Fitting a helical minibinder to ribosome-recycling factor

An exposed tyrosine asks two things of a partner: nonpolar cover for its ring, and water or a hydrogen bond for its hydroxyl. This site on ribosome-recycling factor presents several tyrosines among aspartates and other polar residues, so a binder must cover the rings without stranding the polar groups beside them.

Target sequence: METDNLIKETQGKMDGAIKALETQLSGIRTGKASPALVDNIQVQYYGAPTRIRDLANISTPEPRLLVVSPYDPSILSEIERAILGANIGVTPVNDGRVVRIPIPELSEERRKEMTKVASRMAEDAKVSTRNVRRDANDTCRKMQKDSVISEDEREQVLEKIQKITDSTIEKIDSIYKAKEAEVMGE

Starting minibinder, 92 residues: SRPDKLLNALFKIYEELPKEANKVLREVDKPEGKSEEELIKIVKAKKDLIKAFEELIKAFEKALKKTKDPEQRKDLKGMIRVAKVPLKALKQ

Modelled complex:
Amino acid sequence: METDNLIKETQGKMDGAIKALETQLSGIRTGKASPALVDNIQVQYYGAPTRIRDLANISTPEPRLLVVSPYDPSILSEIERAILGANIGVTPVNDGRVVRIPIPELSEERRKEMTKVASRMAEDAKVSTRNVRRDANDTCRKMQKDSVISEDEREQVLEKIQKITDSTIEKIDSIYKAKEAEVMGE
Amino acid sequence: SRPDKLLNALFKIYEELPKEANKVLREVDKPEGKSEEELIKIVKAKKDLIKAFEELIKAFEKALKKTKDPEQRKDLKGMIRVAKVPLKALKQ
């Protein structure tokens, strides 16, 4: 019962490290068009700040082209200006019906730089995971010293904590490799 | 087909209503210097626009119930969501 709570807390904290890594990696530009580049940019719409995703259909008809088609045509220019003002390294083109956003290809040097940043984020997540394991192991050993659990129970819990750790590190590696492939254009 | 003609007519009405709403909201923000007759016309235009947006939203909601195509349903939901914003502004 008490060890079940420790295992659940350990899993929850390691899942938190994975979620933090995924959030950090989402900020890395890949050179491919994605609605995520613009969908949270805000436009004033009848006095209220409103996300582009709520005002427009956002599509990627080609790998390096975003198209933003507003439901209300009157805000086309405002959407164009908001995207320019976001300073995300793109130049929108307003054709009177939609906003077209060409996404420039990243240079090989820039791709390597982004991969290095992603690698550091993955290593930080692994360090966080190992710290969670250490704290969980210390708690488990204290439970045994305080006679809350037997030596056999301690060993079983330590093994479960190690399995969770190994699985988390494998997932971190998989997440990093997927981002590396995305950045390098694979 | 009949549903496509209805949807096209509804989209055309929606092209014009935001333009009218913007005109009325600008006039409501500047009441000073207007005659009583001008103010009454603005209030009546505001009421007429509220009714027009409400009727348009109801028509889109009816069309949404009849529409099976996922992309058309997404567009209709987007139109309904966006139309509610000027309606709220007019009611303030």

All structures and binding outcomes described here were computed, and none was measured.

In the starting model, binder helix 1 rested Tyr14 and Pro18 against target Asp72, and Asn22 and Leu25 against target Tyr46. On binder helix 3, Met79, Val82, Val85, Pro86 and Ala89 together covered target Tyr45, Tyr46, Leu55 and Tyr71, while binder Lys74 and Arg81 supplied hydrogen bonds. A script chose the binder mutations, and each variant was built on and compared with the baseline, the best design up to that point.

The variant p.Pro18Lys/p.Ile42Lys/p.Val85Arg came out behind in the prediction. Binder Pro18 had made a backbone hydrogen bond to target Tyr46, and binder Val85 had covered target Tyr45 and Tyr46; Ile42, on binder helix 2, had no steady contact. The variant could not be placed reliably, so it is only an inference that long, charged side chains suited this patch poorly.

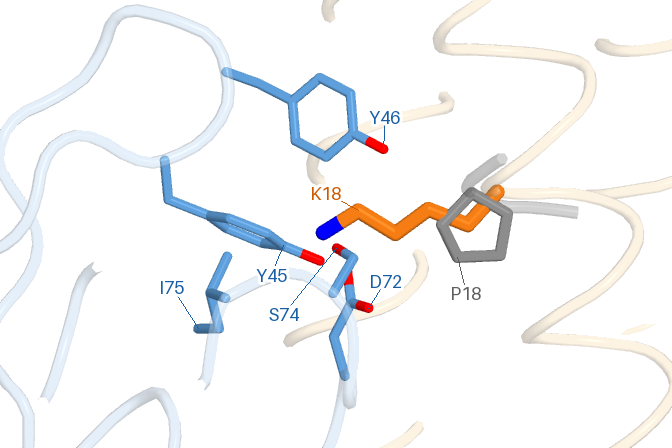
The p.Pro18Lys mutation overlaid on the baseline pose, with the old side chain gray, the new one orange, and target Tyr45, Tyr46 and Asp72 blue. These views use one predicted model apiece and draw its polar contacts as dashes; the description keeps to bonds found in a majority of the models.

With p.Pro18Glu/p.Ala21Ile/p.Ala89Thr, predicted binding was weaker. Binder Ala21 had grazed target Tyr46 and binder Ala89 had leaned on it. No dependable pose emerged, but the larger replacements may have crowded that ring, or target Asp72 may have repelled the new glutamate.

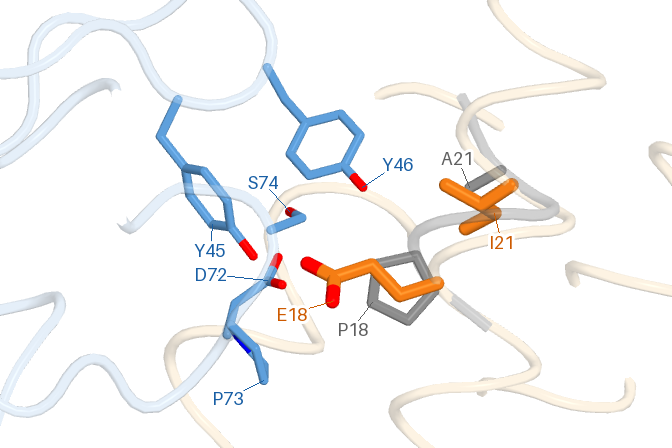
The p.Pro18Glu/p.Ala21Ile pair overlaid on the baseline pose, near target Tyr45, Tyr46 and Asp72.

The pair p.Asn22Leu/p.Pro86Ile was disfavored by the calculation. Both original binder residues had touched target Tyr46, with the proline also reaching target Tyr45. The new arrangement was too uncertain to interpret, but adding hydrophobic bulk around a ring had not been enough to help.

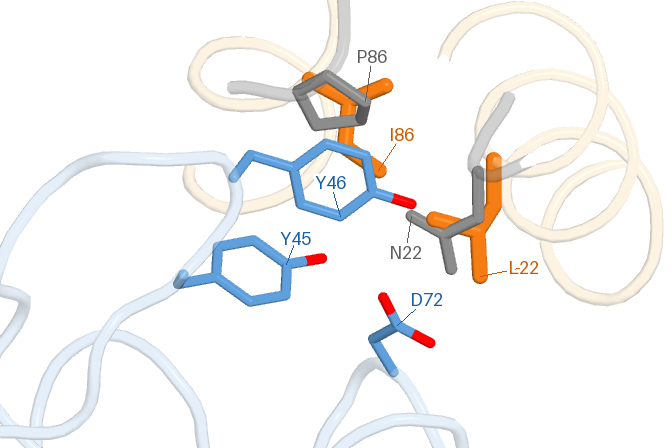
The p.Asn22Leu/p.Pro86Ile pair with target Tyr45, Tyr46 and Asp72.

For p.Asn22His/p.Phe60Leu/p.Asp75Gln, the predicted effect was positive, and this became the baseline. Binder Gln75 settled against target Tyr71, which the aspartate had only brushed, perhaps because a longer, neutral side chain suited the ring. Binder His22 kept the contact with target Tyr46, and binder Glu15 gained one with target Pro73. Binder position 60 stayed off the interface. No single mutation could be credited.

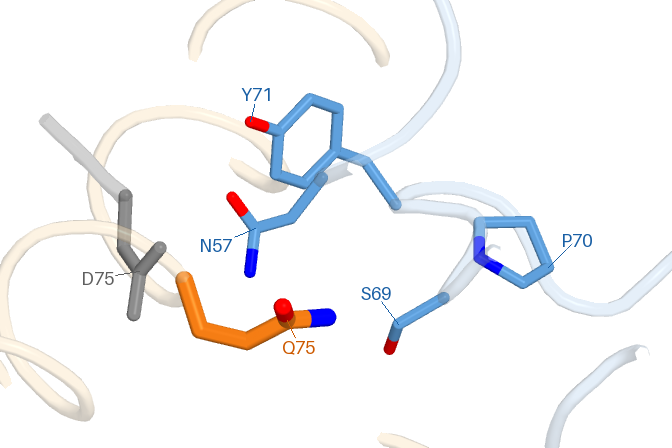
The p.Asp75Gln mutation beside target Asn57, Pro70 and Tyr71.

Next, p.Ile40Lys/p.Gln75Met came out ahead in the prediction and was carried forward. Binder Met75 lay against target Tyr71 as the glutamine had, and binder Lys74 now nestled against target Asn57, its hydrogen-bond partner. Flexible, nonpolar methionine plausibly made better cover for the ring, although binder Lys40 may have contributed despite having no lasting target contact.

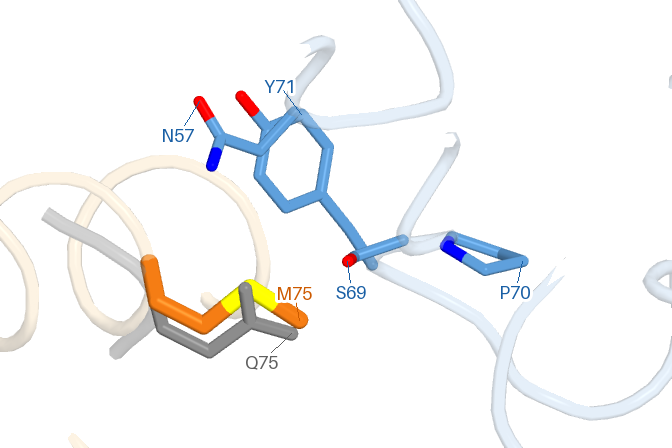
The p.Gln75Met mutation beside target Asn57, Pro70 and Tyr71.

The combination p.Glu15Trp/p.Gly78Tyr/p.Met79Trp made predicted binding much weaker. Target Tyr71 had been covered by binder Met79 and skimmed by binder Gly78, while binder Glu15 had met target Pro73. Three large aromatic side chains may not have fitted there, though no trustworthy pose was available to confirm it.

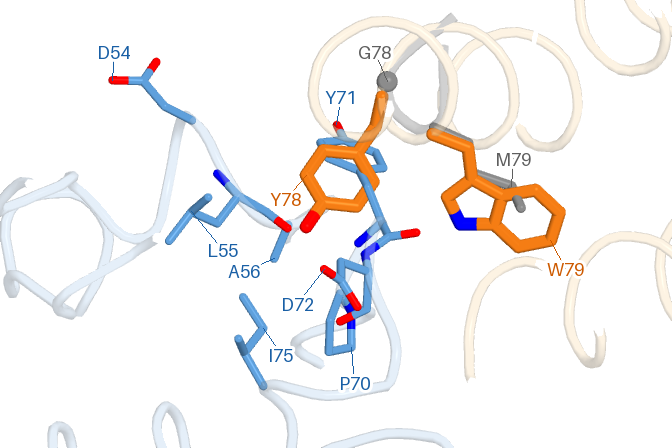
The p.Gly78Tyr/p.Met79Trp pair overlaid on the baseline pose, near target Leu55, Pro70 and Tyr71.

The variant p.Asn8Glu/p.Gly78Phe/p.Pro86Phe was strongly disfavored by the calculation. Binder Asn8 had only just reached target Arg97, whereas binder Gly78 and Pro86 had faced target Tyr71 and Tyr46, respectively. The new contacts were unresolved. One reading is that small residues let helix 3 approach the tyrosines and phenylalanines held it away.

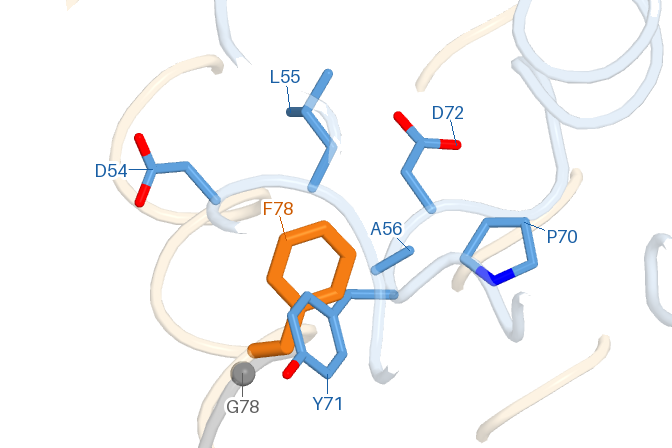
The p.Gly78Phe mutation overlaid on the baseline pose, near target Asp54, Leu55 and Tyr71.

With p.Phe11Glu/p.Tyr14Gln/p.Val85Ile, the design fell far behind in the prediction. Binder Phe11 and Tyr14 had both covered target Pro73; now binder Glu11 had no steady partner and Gln14 merely grazed target Tyr71 and Asp72. Binder Ile85 preserved the contacts with target Tyr45 and Tyr46. Lost cover on the target's Pro73 loop may have outweighed new contacts from binder Pro18 and Ala21 to target Tyr46.

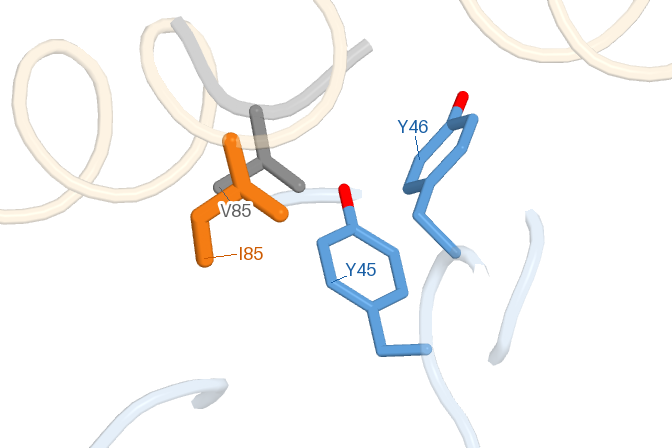
The p.Val85Ile mutation with target Tyr45 and Tyr46.

For p.Lys74Tyr/p.Arg81Lys/p.Val82Arg, the predicted effect was strongly negative. Binder Lys74 had hydrogen-bonded to target Asn57, and binder Arg81 to the backbone of target Asp54. Binder Val82 had sat among target Tyr45, Leu55 and Tyr71, probably tight quarters for arginine. Without a reliable pose, these possible costs could not be separated.

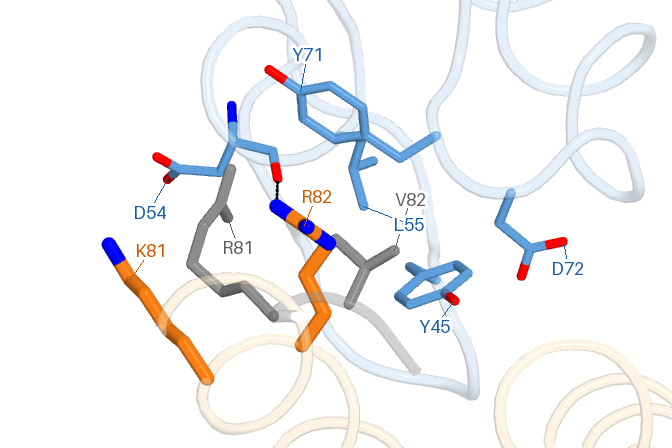
The p.Arg81Lys/p.Val82Arg pair with target Tyr45, Asp54, Leu55 and Tyr71.

The pair p.Met75Leu/p.Pro86Ile gave weaker predicted binding. Binder Leu75 touched target Asn57 instead of Tyr71, while binder Ile86 stayed on target Tyr46. Binder Phe11 and Tyr14 left target Pro73, the latter shifting to target Tyr71. Gains, including a salt bridge from binder Glu15 to target Arg97, did not compensate. Branched leucine may have lacked methionine's reach.

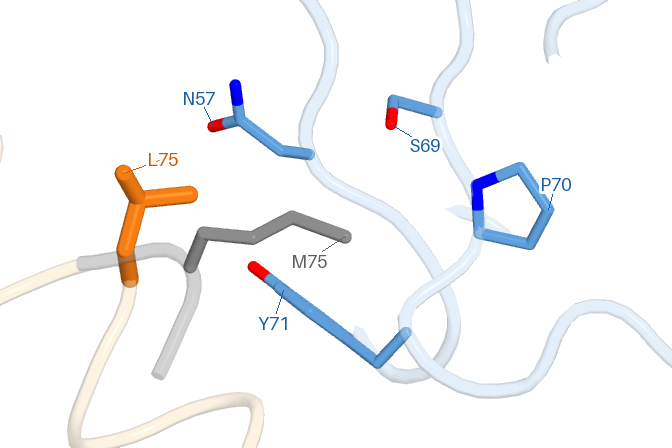
The p.Met75Leu mutation beside target Asn57, Pro70 and Tyr71.

The variant p.Asn8Lys/p.Phe11Ser/p.Val82Tyr finished far behind in the prediction. It removed the binder ring that had covered target Pro73, put a positive charge near target Arg97, and enlarged the residue facing target Tyr45, Leu55 and Tyr71. Any of these could have hurt, and the binder's placement remained uncertain.

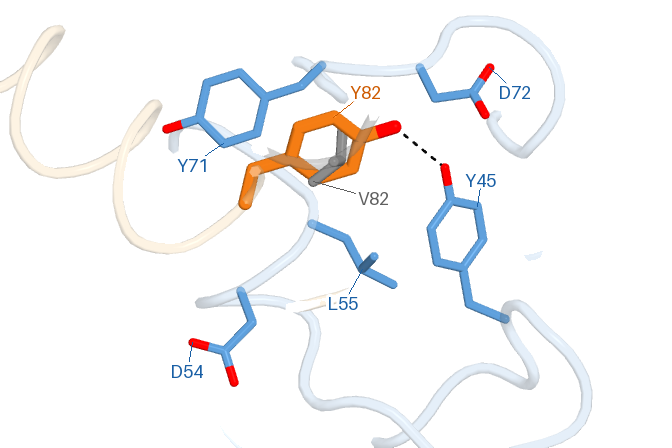
The p.Val82Tyr mutation with target Tyr45, Leu55 and Tyr71.

After p.Glu15Asn/p.Arg81Glu, predicted binding was much weaker. Binder Glu15 had rested on target Pro73, and binder Arg81 had bonded to the backbone of target Asp54. No credible pose resulted, but glutamate cannot replace arginine as a hydrogen-bond donor, and the aspartate might also have repelled it.

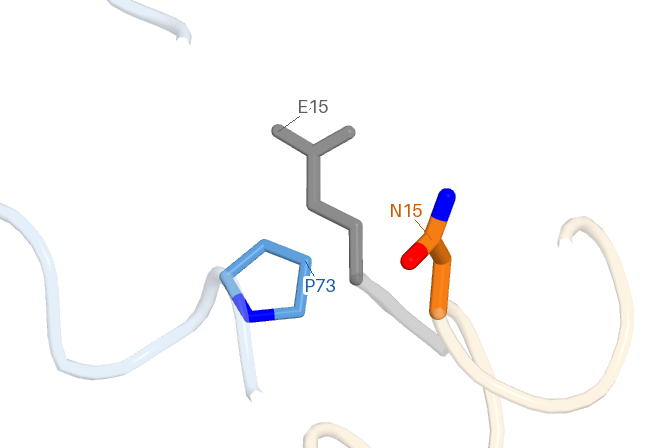
The p.Glu15Asn mutation beside target Pro73.

The combination p.Tyr14His/p.Pro18Ala/p.Val85Ile was favored by the calculation and became the baseline. Binder His14 retained the contacts with target Asp72 and Pro73, and binder Ile85 those with target Tyr45 and Tyr46. Binder Ala18 only brushed the surface, where proline had pressed on target Ser74. These contacts did not explain the gain. The same isoleucine had appeared in a strongly disfavored variant, so its own worth stayed unclear.

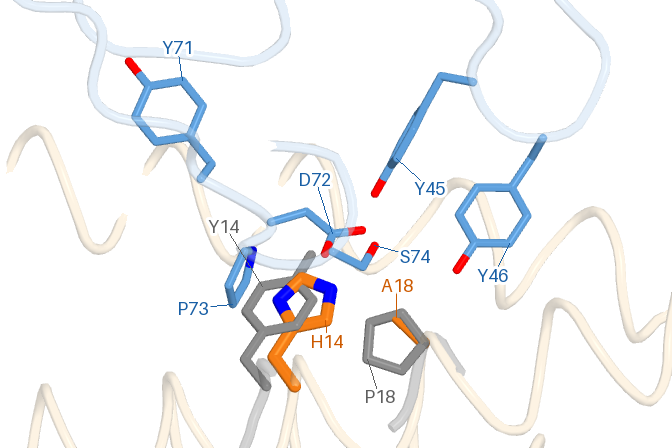
The p.Tyr14His/p.Pro18Ala pair with target Tyr46, Asp72, Pro73 and Ser74.

For p.Met75Gln/p.Val82Asn/p.Pro86Ile, the predicted effect was large and negative. Binder Met75 and Val82 had both covered target Tyr71, and binder Pro86 had met target Tyr46. The complex could not be modelled with confidence. Surrounding the target's Tyr71 with two more amides may have been costly, as may losing the proline.

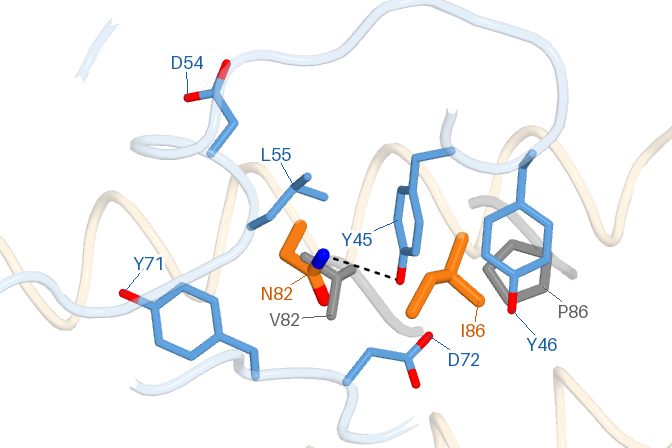
The p.Val82Asn/p.Pro86Ile pair with target Tyr45, Tyr46, Asp54 and Tyr71.

With p.Phe11Lys/p.Leu25Met/p.Leu56His/p.Val82Asn, predicted binding was stronger, and all four mutations were kept. Binder Asn82 gave up valine's contacts with target Tyr45 and Leu55, stayed on target Tyr71, and hydrogen-bonded to the backbone of target Asp54. Binder Met25 still covered target Tyr46, to which binder His22 gained a hydrogen bond.

Meanwhile, binder Lys11 lost phenylalanine's contacts with target Pro70 and Pro73, binder His14 moved to target Tyr71, and binder Lys74 lost its bond to target Asn57. Binder position 56 remained outside the interface. The new hydrogen bonds may have repaid the losses, but asparagine at binder position 82 had also appeared in the preceding variant, so the accompanying mutations evidently mattered.

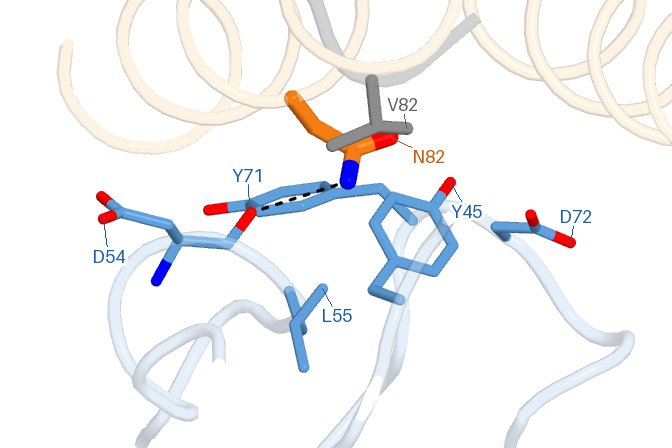
The p.Val82Asn mutation with target Tyr45, Asp54, Leu55 and Tyr71.

The variant p.Glu15Thr/p.Ala18Tyr/p.Met79Leu was heavily disfavored by the calculation. Binder Thr15 still met target Pro73, binder Leu79 still met target Tyr71, and binder Tyr18 reached target Tyr45 as well as Asp72. Nothing in these contacts accounted for the drop.

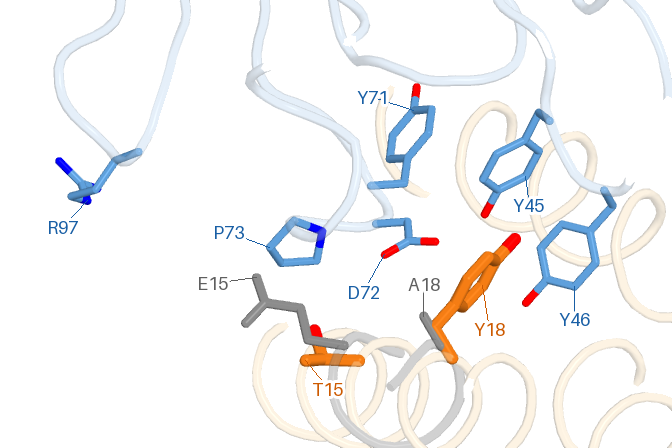
The p.Glu15Thr/p.Ala18Tyr pair with target Tyr45, Asp72, Pro73 and Arg97.

The best design overall was therefore the baseline established by p.Phe11Lys/p.Leu25Met/p.Leu56His/p.Val82Asn, which also carried His14, Ala18, His22, Lys40, Leu60, Met75 and Ile85 from earlier variants. It came out far ahead of the starting binder in the prediction, with a confidently modelled interface.

Final sequence: SRPDKLLNALKKIHEELAKEAHKVMREVDKPEGKSEEELKKIVKAKKDLIKAFEEHIKALEKALKKTKDPEQRKMLKGMIRNAKIPLKALKQ

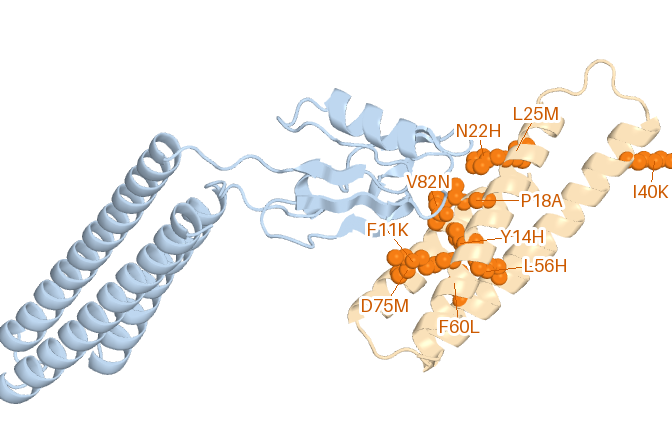
The whole final complex, with the target pale blue, the binder pale orange, and side chains that differ from the start shown as orange spheres.

The predictions favored covering the target's tyrosines with modestly sized or flexible side chains. Target Tyr46 was enclosed by binder Met25, Ile85, Pro86 and Ala89, with the isoleucine also reaching target Tyr45. Target Tyr71 was met by binder His14, Met75, Met79 and Asn82. Alongside, binder Glu15 and the small Ala18 lay on target Pro73 and Asp72, respectively.

They also favored polar side chains that found partners. In the final model, binder His22 hydrogen-bonded to target Tyr46, Asp72 and Ser74. Binder Lys74, Arg81 and Asn82 bonded to the target backbone at Ile58, Arg53 and Asp54, respectively, and the arginine formed a salt bridge with target Asp54.

The calculation disfavored binders with large or charged residues at positions 18 or 82, aromatic rings at 78, or replacements for Glu15, Met79, Arg81 or Pro86. Because every variant combined mutations, these are tendencies and not isolated effects. Overall, the predictions favored close, largely nonpolar cover for the rings, bordered by hydrogen-bond donors, over added bulk.